A minibinder against the DNA polymerase III alpha subunit of Arachidicoccus rhizosphaerae

The binder covers a patch of beta strands and adjoining loops, where aromatic and aliphatic side chains lie alongside several charged ones. This surface belongs to the alpha subunit of DNA polymerase III from Arachidicoccus rhizosphaerae, and the sequence used may be a single domain of that protein. Every structure and binding outcome described here is a computational prediction, not a measurement.

Target sequence: MTCLGYLVCIKHTATKKDQRRLHFGNFLDPEGAWLDTVHFPDSAANFPFRGRGFYAFTGIVMEDFGVLTVSVTFMEKVGIKTG

Starting binder, 94 residues: RRYLSAEELRAADEFMDFVLRLAERYRGRPDARELFRALIRAFMGFIAAFYLYGRPDAGDVRAMERALERLRERDPEAYEQARRKYERFLRLVQ

Structure prediction before any mutation:
Amino acid sequence: MTCLGYLVCIKHTATKKDQRRLHFGNFLDPEGAWLDTVHFPDSAANFPFRGRGFYAFTGIVMEDFGVLTVSVTFMEKVGIKTG
Amino acid sequence: RRYLSAEELRAADEFMDFVLRLAERYRGRPDARELFRALIRAFMGFIAAFYLYGRPDAGDVRAMERALERLRERDPEAYEQARRKYERFLRLVQ
Repeated sequence: MTCLGYLVCIKHTATKKDQRRLHFGNFLDPEGAWLDTVHFPDSAANFPFRGRGFYAFTGIVMEDFGVLTVSVTFMEKVGIKTG
Repeated sequence: RRYLSAEELRAADEFMDFVLRLAERYRGRPDARELFRALIRAFMGFIAAFYLYGRPDAGDVRAMERALERLRERDPEAYEQARRKYERFLRLVQ
């Protein structure tokens, strides 16, 4: 299932001493609500952020302390034509 | 599914950036919060319609017009700026 969102902010941090970075996205979802995403290193490498804008993404919904977060397993920026 | 061009996407981004900056100016005013949620929701749905179905339907258009009218009632100057950006986007996608 594809979820559409508007990316407002990206954050990242090192998760291990090997300097692999987790990326976190702050999206607005189609209902206008905030949606947090987490991009593990492999996902972020395969589906890179391309700046602010509209994205379609797929992932696994996780709940942590009553807050929903999506672990992204596929992402593309809306409207980019790939050759 | 329909692709938006880089120019169309830039116009859409300009609208969203304006709306998000405007919403920040109104932070802490609860009735304004609902207005901007409705406006963001309407435009997100409008863009989703292009992505999923190739173009918005009449309901999507009416949702945008209703949300913009609510903005006009609250902030006519912001409405004029938002309206211009929205209409620029519409001209590009036609």

The binder meets the target with its N-terminal loop and first two helices. From helix 1, Met16 and Leu20 rest on target Tyr6, and Asp17 forms a salt bridge with target Arg52. Helix 2 lays Ile40, Phe43, Met44, Ile47 and Tyr51 across the strands. Each mutant is made from, and compared with, the working design, meaning the best design so far. Mutated positions always belong to the binder.

Tryptophan in place of Met44, in helix 2, makes the binder less likely to bind, by the model. The methionine lies at the center of the interface, against target Leu4, Gly5, Tyr6, Pro30 and Phe54. The mutant cannot be placed on the target with confidence, so its contacts are unknown, but the fused rings may be too bulky for this site. Met44 stays.

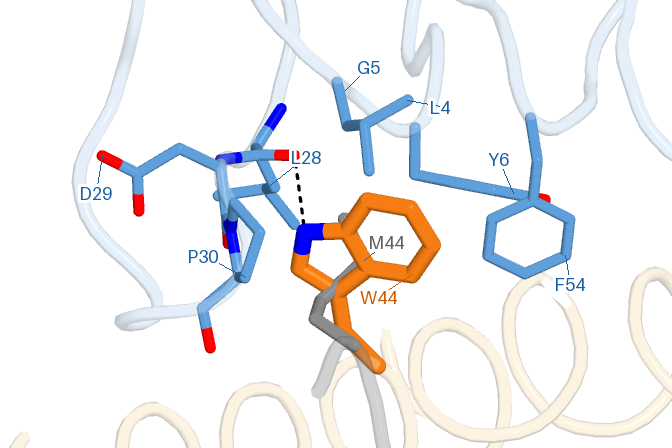
Tryptophan (orange) in place of Met44 (gray), with target residues in blue, including Leu4, Tyr6, Pro30 and Phe54. Only one of the repeated predictions is pictured each time, with dashes for its possible hydrogen bonds; the text goes by what most predictions agree on, which may be fewer bonds.

With valine in place of Tyr3, in the N-terminal loop, the predicted chance of binding is about the same. Tyrosine rests on target Gly79 and Lys81, and valine reaches both, along with Ile80. An aromatic ring seems unnecessary against this target loop. The mutation is not carried forward.

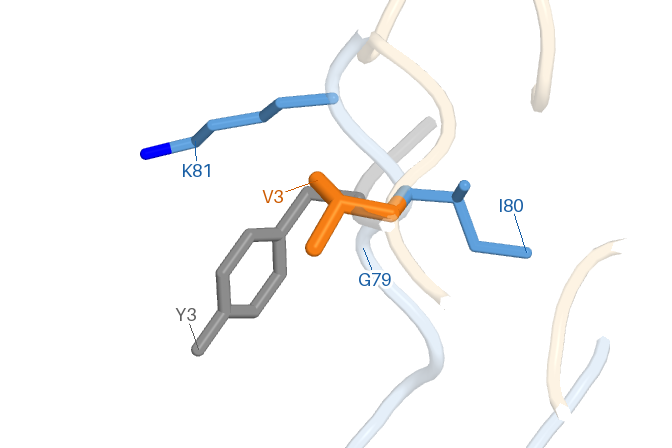
Valine in place of Tyr3, beside target Gly79, Ile80 and Lys81.

A mutant with methionine in place of Arg1, at the N-terminus, and serine in place of Ala12, in helix 1, is about as likely to bind, by the model. Arg1 only grazes target Glu76, and methionine finds no lasting partner. Serine, like alanine, just brushes target Phe54. Among other shifts, binder Leu4 and Asp13 gain hydrogen bonds to target Gly79 and Tyr6, respectively, while Met44 loses touch with Tyr6. These changes bring no net benefit, and neither mutation is kept.

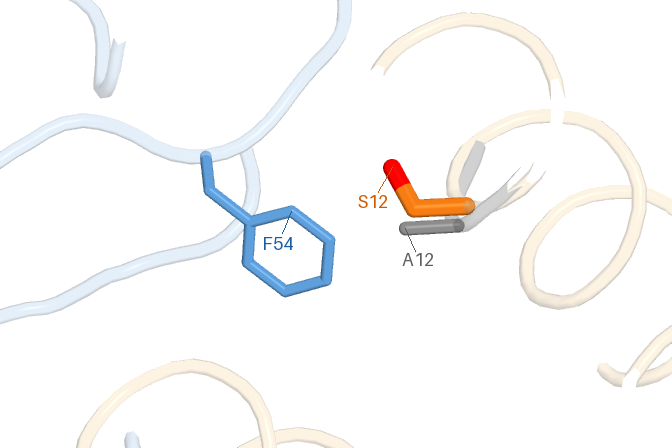
Serine in place of Ala12, near target Phe54.

Glutamine in place of Ala23, in helix 1, leaves the modelled likelihood of binding essentially unchanged. Neither side chain makes a persistent contact with the target, which fits the neutral result. The working design retains alanine.

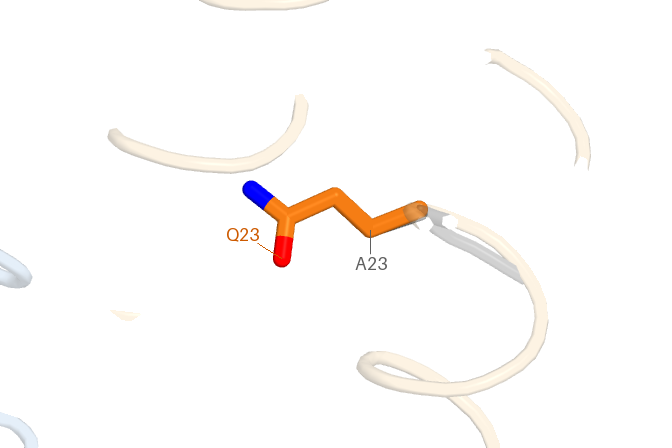
Glutamine in place of Ala23, with no target residue close enough to be drawn.

Valine in place of Ile47, in helix 2, makes little difference to predicted binding. Both branched hydrophobic side chains lean on target Phe54, so the shorter one apparently suffices. Elsewhere, binder Tyr3 slips off target Lys81. Ile47 is retained.

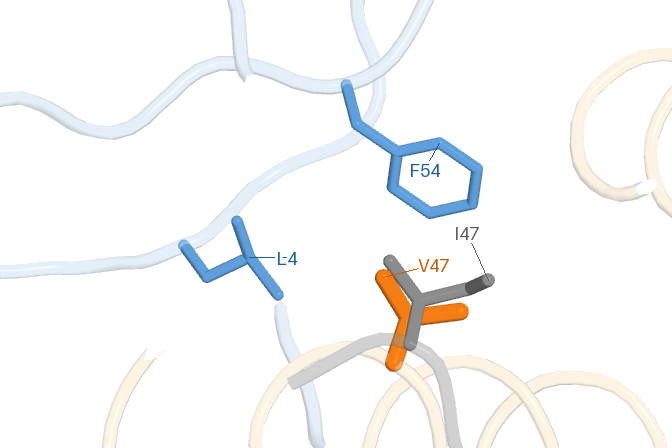
Valine in place of Ile47, next to target Leu4 and Phe54.

Phenylalanine in place of Arg41, also in helix 2, yields a mutant that is less likely to bind, by the model. The arginine lies along target Glu31, forming a salt bridge with its side chain and a hydrogen bond with its backbone. No reliable bound structure emerges for the mutant. An uncharged ring can supply neither interaction, which plausibly explains the loss, and Arg41 stays.

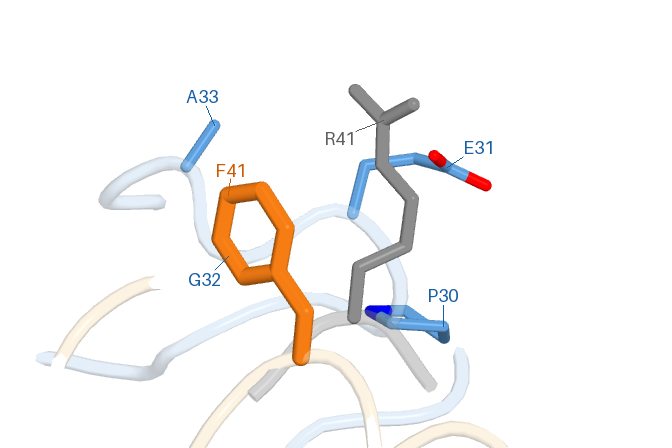
Phenylalanine in place of Arg41, by target Pro30, Glu31 and Gly32.

With arginine in place of Tyr51, farther along helix 2, the model finds binding less likely. The tyrosine ring covers target Ala56 and Val78 while its hydroxyl hydrogen bonds to Glu76. Arginine could in principle pair with that glutamate, but the mutant's position on the target is uncertain. A flexible, charged chain is probably a poor substitute for the ring on this nonpolar patch. Tyr51 is retained.

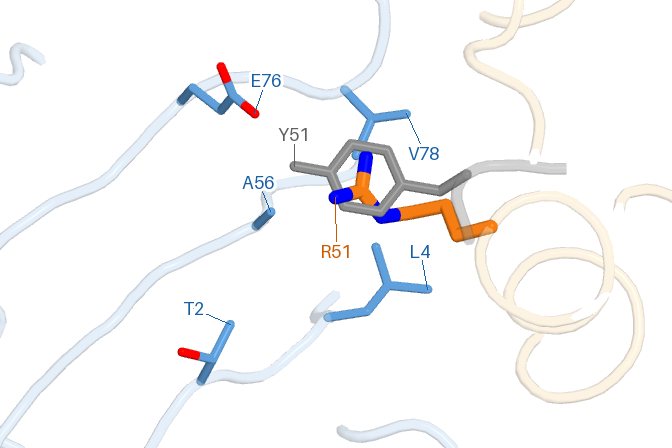
Arginine in place of Tyr51, near target Ala56, Glu76 and Val78.

Serine in place of Met44 lowers the predicted likelihood of binding. The model gives no dependable arrangement of the two chains. A short polar side chain would presumably leave empty the space that methionine fills among target Leu4, Tyr6, Pro30 and Phe54. The mutation is dropped.

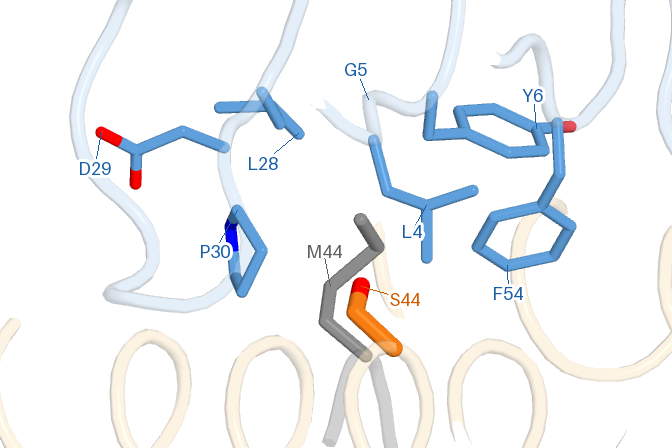
Serine in place of Met44, amid target Leu4, Tyr6, Pro30 and Phe54.

Combining tyrosine in place of Met44 with valine in place of Tyr51 gives a design that is less likely to bind, by the model. Its placement is again unresolved. Tyrosine would bring a hydroxyl into the greasy site around target Phe54, and valine cannot hydrogen bond to target Glu76. This mutant cannot separate the two effects, and both mutations are discarded.

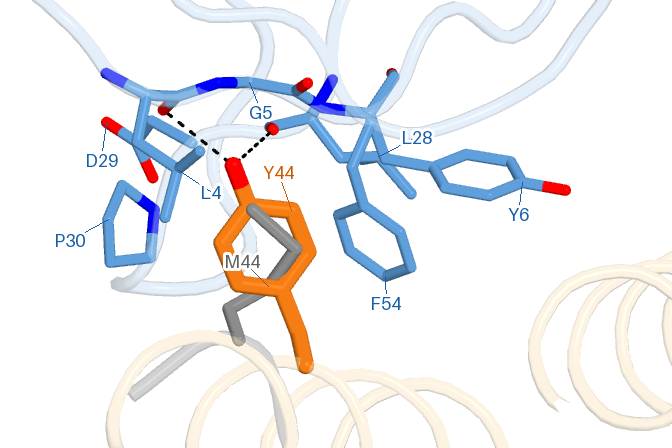
Tyrosine in place of Met44, with target Leu4, Tyr6, Pro30 and Phe54 around it.

Valine in place of Tyr3, together with phenylalanine in place of Met44, makes the binder more likely to bind, by the model. Valine now only skims target Gly79 and Lys81. Phenylalanine preserves the methionine's contacts with target Leu4, Gly5, Tyr6, Pro30 and Phe54 and extends to Asp29. Because the valine alone was neutral, phenylalanine is the likely source of the gain. Its flat, nonpolar ring may fill the site more fully than methionine without the bulk of tryptophan. Both mutations enter the working design.

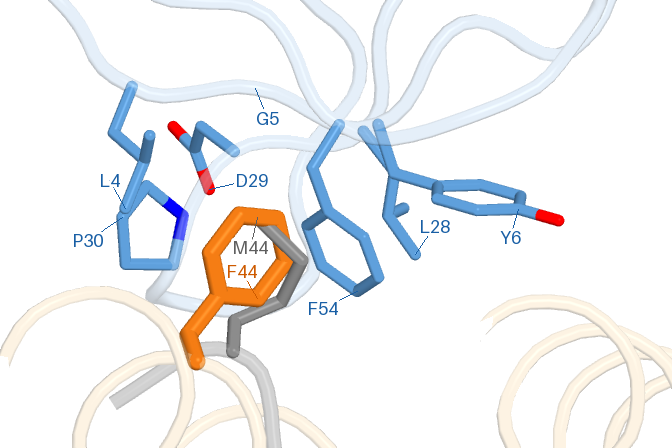
Phenylalanine in place of Met44, among target Leu4, Gly5, Tyr6, Asp29, Pro30 and Phe54.

The model rates binding more likely with isoleucine in place of Leu20, in helix 1. Both isomers sit against target Tyr6 and Leu28, and binder Asp13 gains a hydrogen bond to Tyr6. The different branching may seat the helix more favorably, although the unchanged partners of residue 20 do not themselves explain the gain. Ile20 is carried forward.

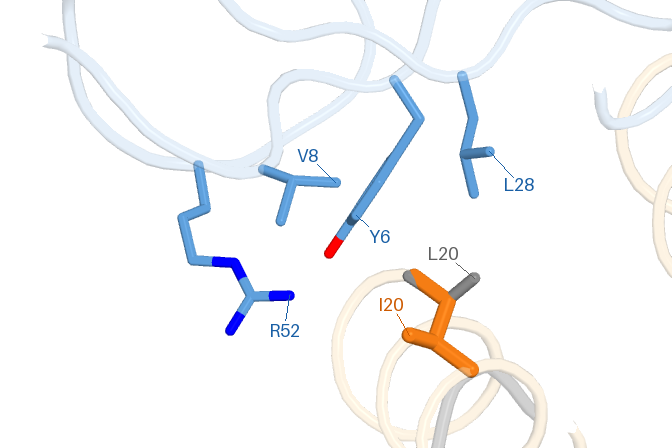
Isoleucine in place of Leu20, near target Tyr6, Val8, Leu28 and Arg52.

Glutamine in place of Ala23, tested in this updated design, raises the predicted likelihood of binding. Alanine has no steady partner, whereas glutamine just reaches target Gly32. Binder Ile40 now touches target Pro30 and Arg41 forms a backbone hydrogen bond with it, while Asp17 loses its hydrogen bond to target Tyr6. The same mutation was neutral earlier, so its benefit seems to depend on the surrounding sequence and may be indirect. Gln23 joins the working design.

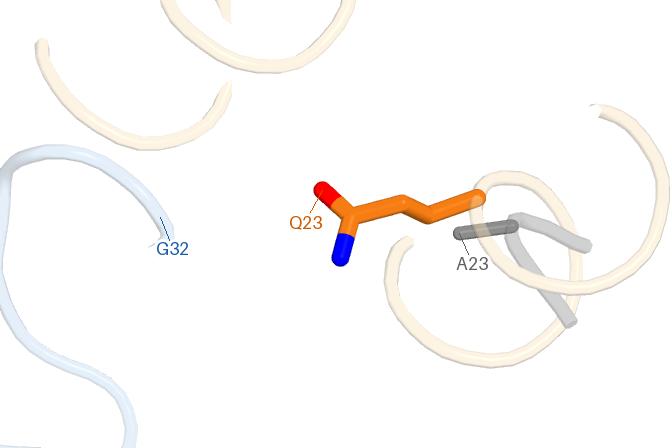
Glutamine in place of Ala23, near target Gly32.

Tyrosine in place of Leu9, in helix 1, produces a mutant that is far less likely to bind, by the model. Leucine has only glancing contact with target Val78 and Ile80. Tyrosine presses against Gly53, Phe54, Lys77 and Gly79 and hydrogen bonds to the backbones of Phe54 and Val78. Meanwhile binder Val3 gains contact with target Ile80, but Asp13 leaves target Arg52 and Arg41 loses its bond to Pro30. The large ring may disturb how the binder sits, and added contacts need not mean a better design. Leu9 stays.

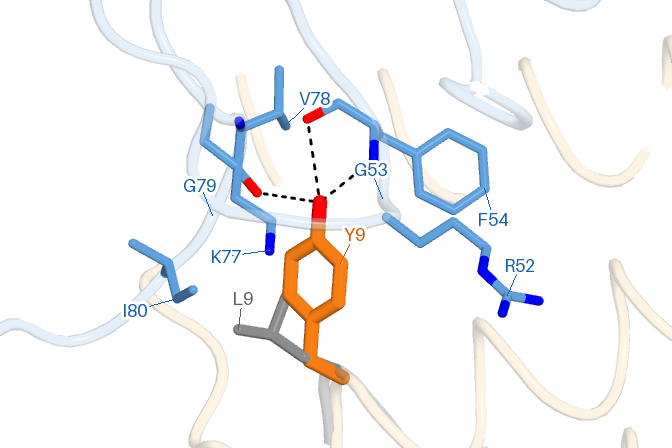
Tyrosine in place of Leu9, beside target Gly53, Phe54, Lys77, Val78 and Gly79.

With alanine in place of Ile40, in helix 2, the computed chance of binding falls sharply. Isoleucine spans target Leu28, Pro30 and Gly32, but alanine scarcely reaches Pro30. Binder Asp13 and Arg41 again lose their respective contacts with target Arg52 and Pro30. A methyl group is probably too small to cover this hydrophobic spot, and Ile40 is retained.

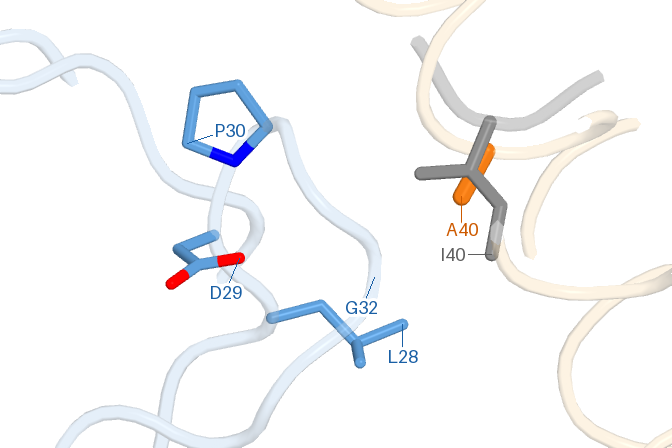
Alanine in place of Ile40, facing target Leu28, Asp29, Pro30 and Gly32.

Alanine in place of Glu8, early in helix 1, makes the design more likely to bind, by the model. Neither residue engages the target steadily, and the backbone bond from binder Arg41 to target Pro30 disappears, so the contacts do not account for the improvement. Alanine's preference for helices or the removal of a negative charge might contribute. Ala8 is carried forward.

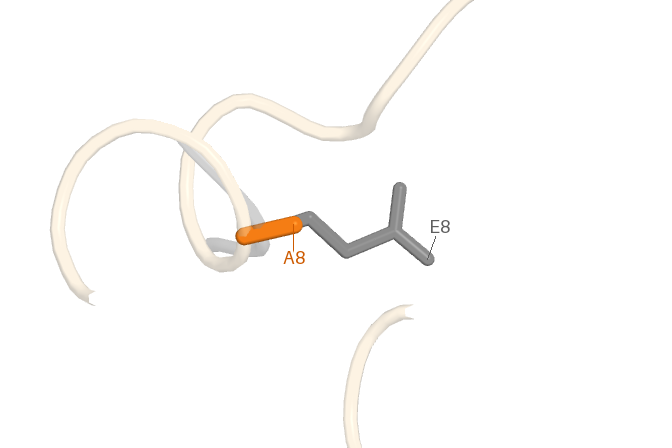
Alanine in place of Glu8, with no target residue near enough to show.

Valine in place of Tyr51, as a single mutation, leaves the binder much less likely to bind, by the model. Valine still touches target Val78 but gives up Ala56 and Glu76, including the hydrogen bond. Binder Arg1 also loses a salt bridge to Glu76 and Ile47 loses Val78, although Leu9 picks up target Gly79. Taken with the arginine mutant, this suggests that the site favors a ring with a polar tip. Tyr51 stays.

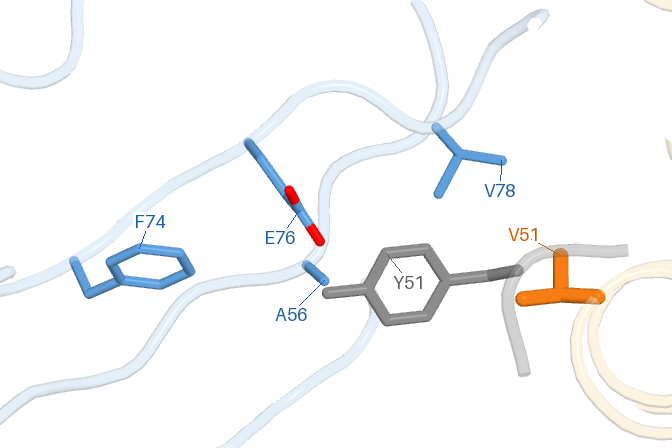
Valine in place of Tyr51, opposite target Ala56, Phe74, Glu76 and Val78.

Asparagine in place of Arg2 and phenylalanine in place of Leu4, both in the N-terminal loop, together make predicted binding far less likely. Residue 2 only brushes target Gly79 in either form. Phenylalanine keeps the leucine's packing and backbone hydrogen bond with Gly79 and adds contact with target Val78. However, binder Ile47 comes away from Val78, and Tyr51 no longer lies against target Ala56 and Glu76. The new ring may crowd helix 2, but neither mutation is tested alone. Both are discarded.

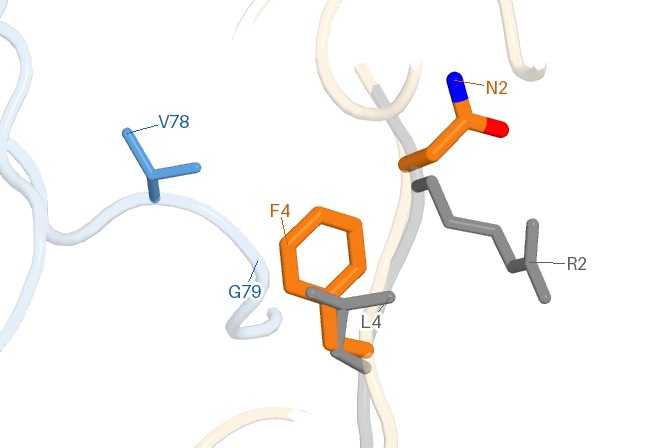
Asparagine in place of Arg2 and phenylalanine in place of Leu4, near target Val78 and Gly79.

Asparagine in place of Phe44 greatly reduces the modelled likelihood of binding. The ring occupies the site bounded by target Leu4, Gly5, Tyr6, Asp29, Pro30 and Phe54, and without it the model cannot settle on a trustworthy complex. Like serine, asparagine is probably too small and polar for these surroundings. Phe44 is retained.

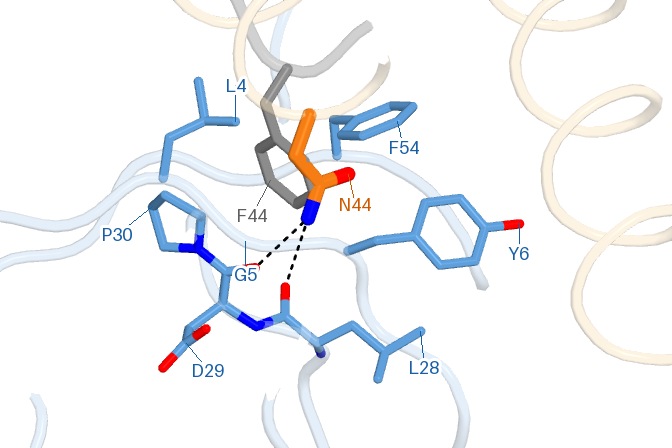
Asparagine in place of Phe44, surrounded by target Leu4, Tyr6, Pro30 and Phe54.

A mutant with lysine in place of Arg37, in helix 2, is neither clearly more nor less likely to bind, by the model. Arginine hydrogen bonds to the backbone of target Glu31, whereas lysine simply rests against that residue. At target Tyr6, the hydrogen bond from binder Asp13 gives way to one involving the backbone, and Asp17 gains one. Either long, positive side chain appears acceptable beside this glutamate. The working design keeps Arg37.

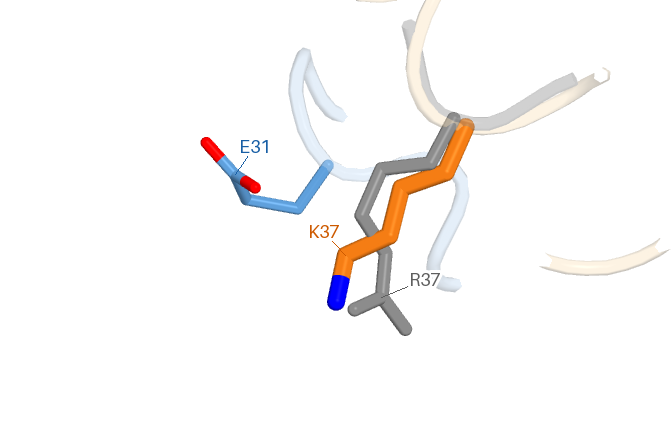
Lysine in place of Arg37, next to target Glu31.

The best design overall is the one obtained with alanine in place of Glu8. It carries Val3, Ala8, Ile20, Gln23 and Phe44, has a confidently predicted interface, and is far more likely to bind than the starting design, by the model.

Final binder: RRVLSAEALRAADEFMDFVIRLQERYRGRPDARELFRALIRAFFGFIAAFYLYGRPDAGDVRAMERALERLRERDPEAYEQARRKYERFLRLVQ

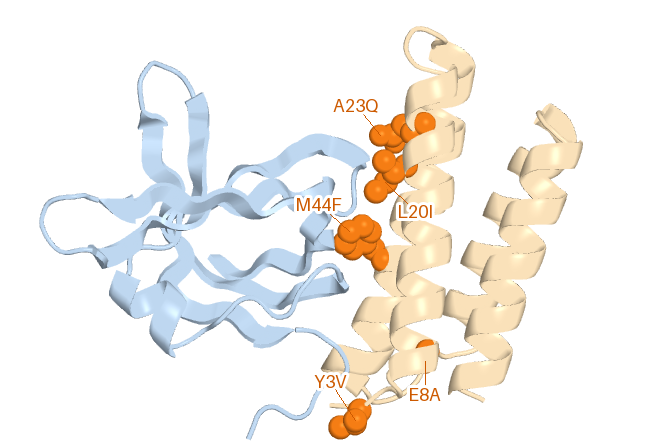
The whole final complex, with the target in pale blue, the binder in pale orange and the side chains that differ from the start as orange spheres.

The predictions favor a binder that covers this target's hydrophobic strands with side chains of well-matched size. Phenylalanine is preferred at binder position 44, among target Leu4, Tyr6, Pro30 and Phe54, where tryptophan, serine and asparagine all fare poorly. Position 40 needs a substantial aliphatic side chain over target Leu28 and Pro30, and position 51 favors tyrosine, which covers target Ala56 and Val78 while bonding to Glu76. Isoleucine is preferred to leucine at position 20, and either isoleucine or valine serves at 47. Binder Met16 and Phe43 complete the packing on target Phe54, though neither was varied.

Around this core, the predictions favor keeping Arg41 paired with target Glu31. The final model also has binder Asp17 paired with target Arg52, Asp13 bonded to target Tyr6, and the backbone of binder Leu4 bonded to target Gly79. Positions 3 and 37 tolerate the substitutions tried, while Ala8 and Gln23 help with little or no direct contact. The changes to avoid, by the model, are cutting back the side chains at 40, 44 or 51, removing the charge at 41, placing tyrosine at 9, and combining asparagine at 2 with phenylalanine at 4.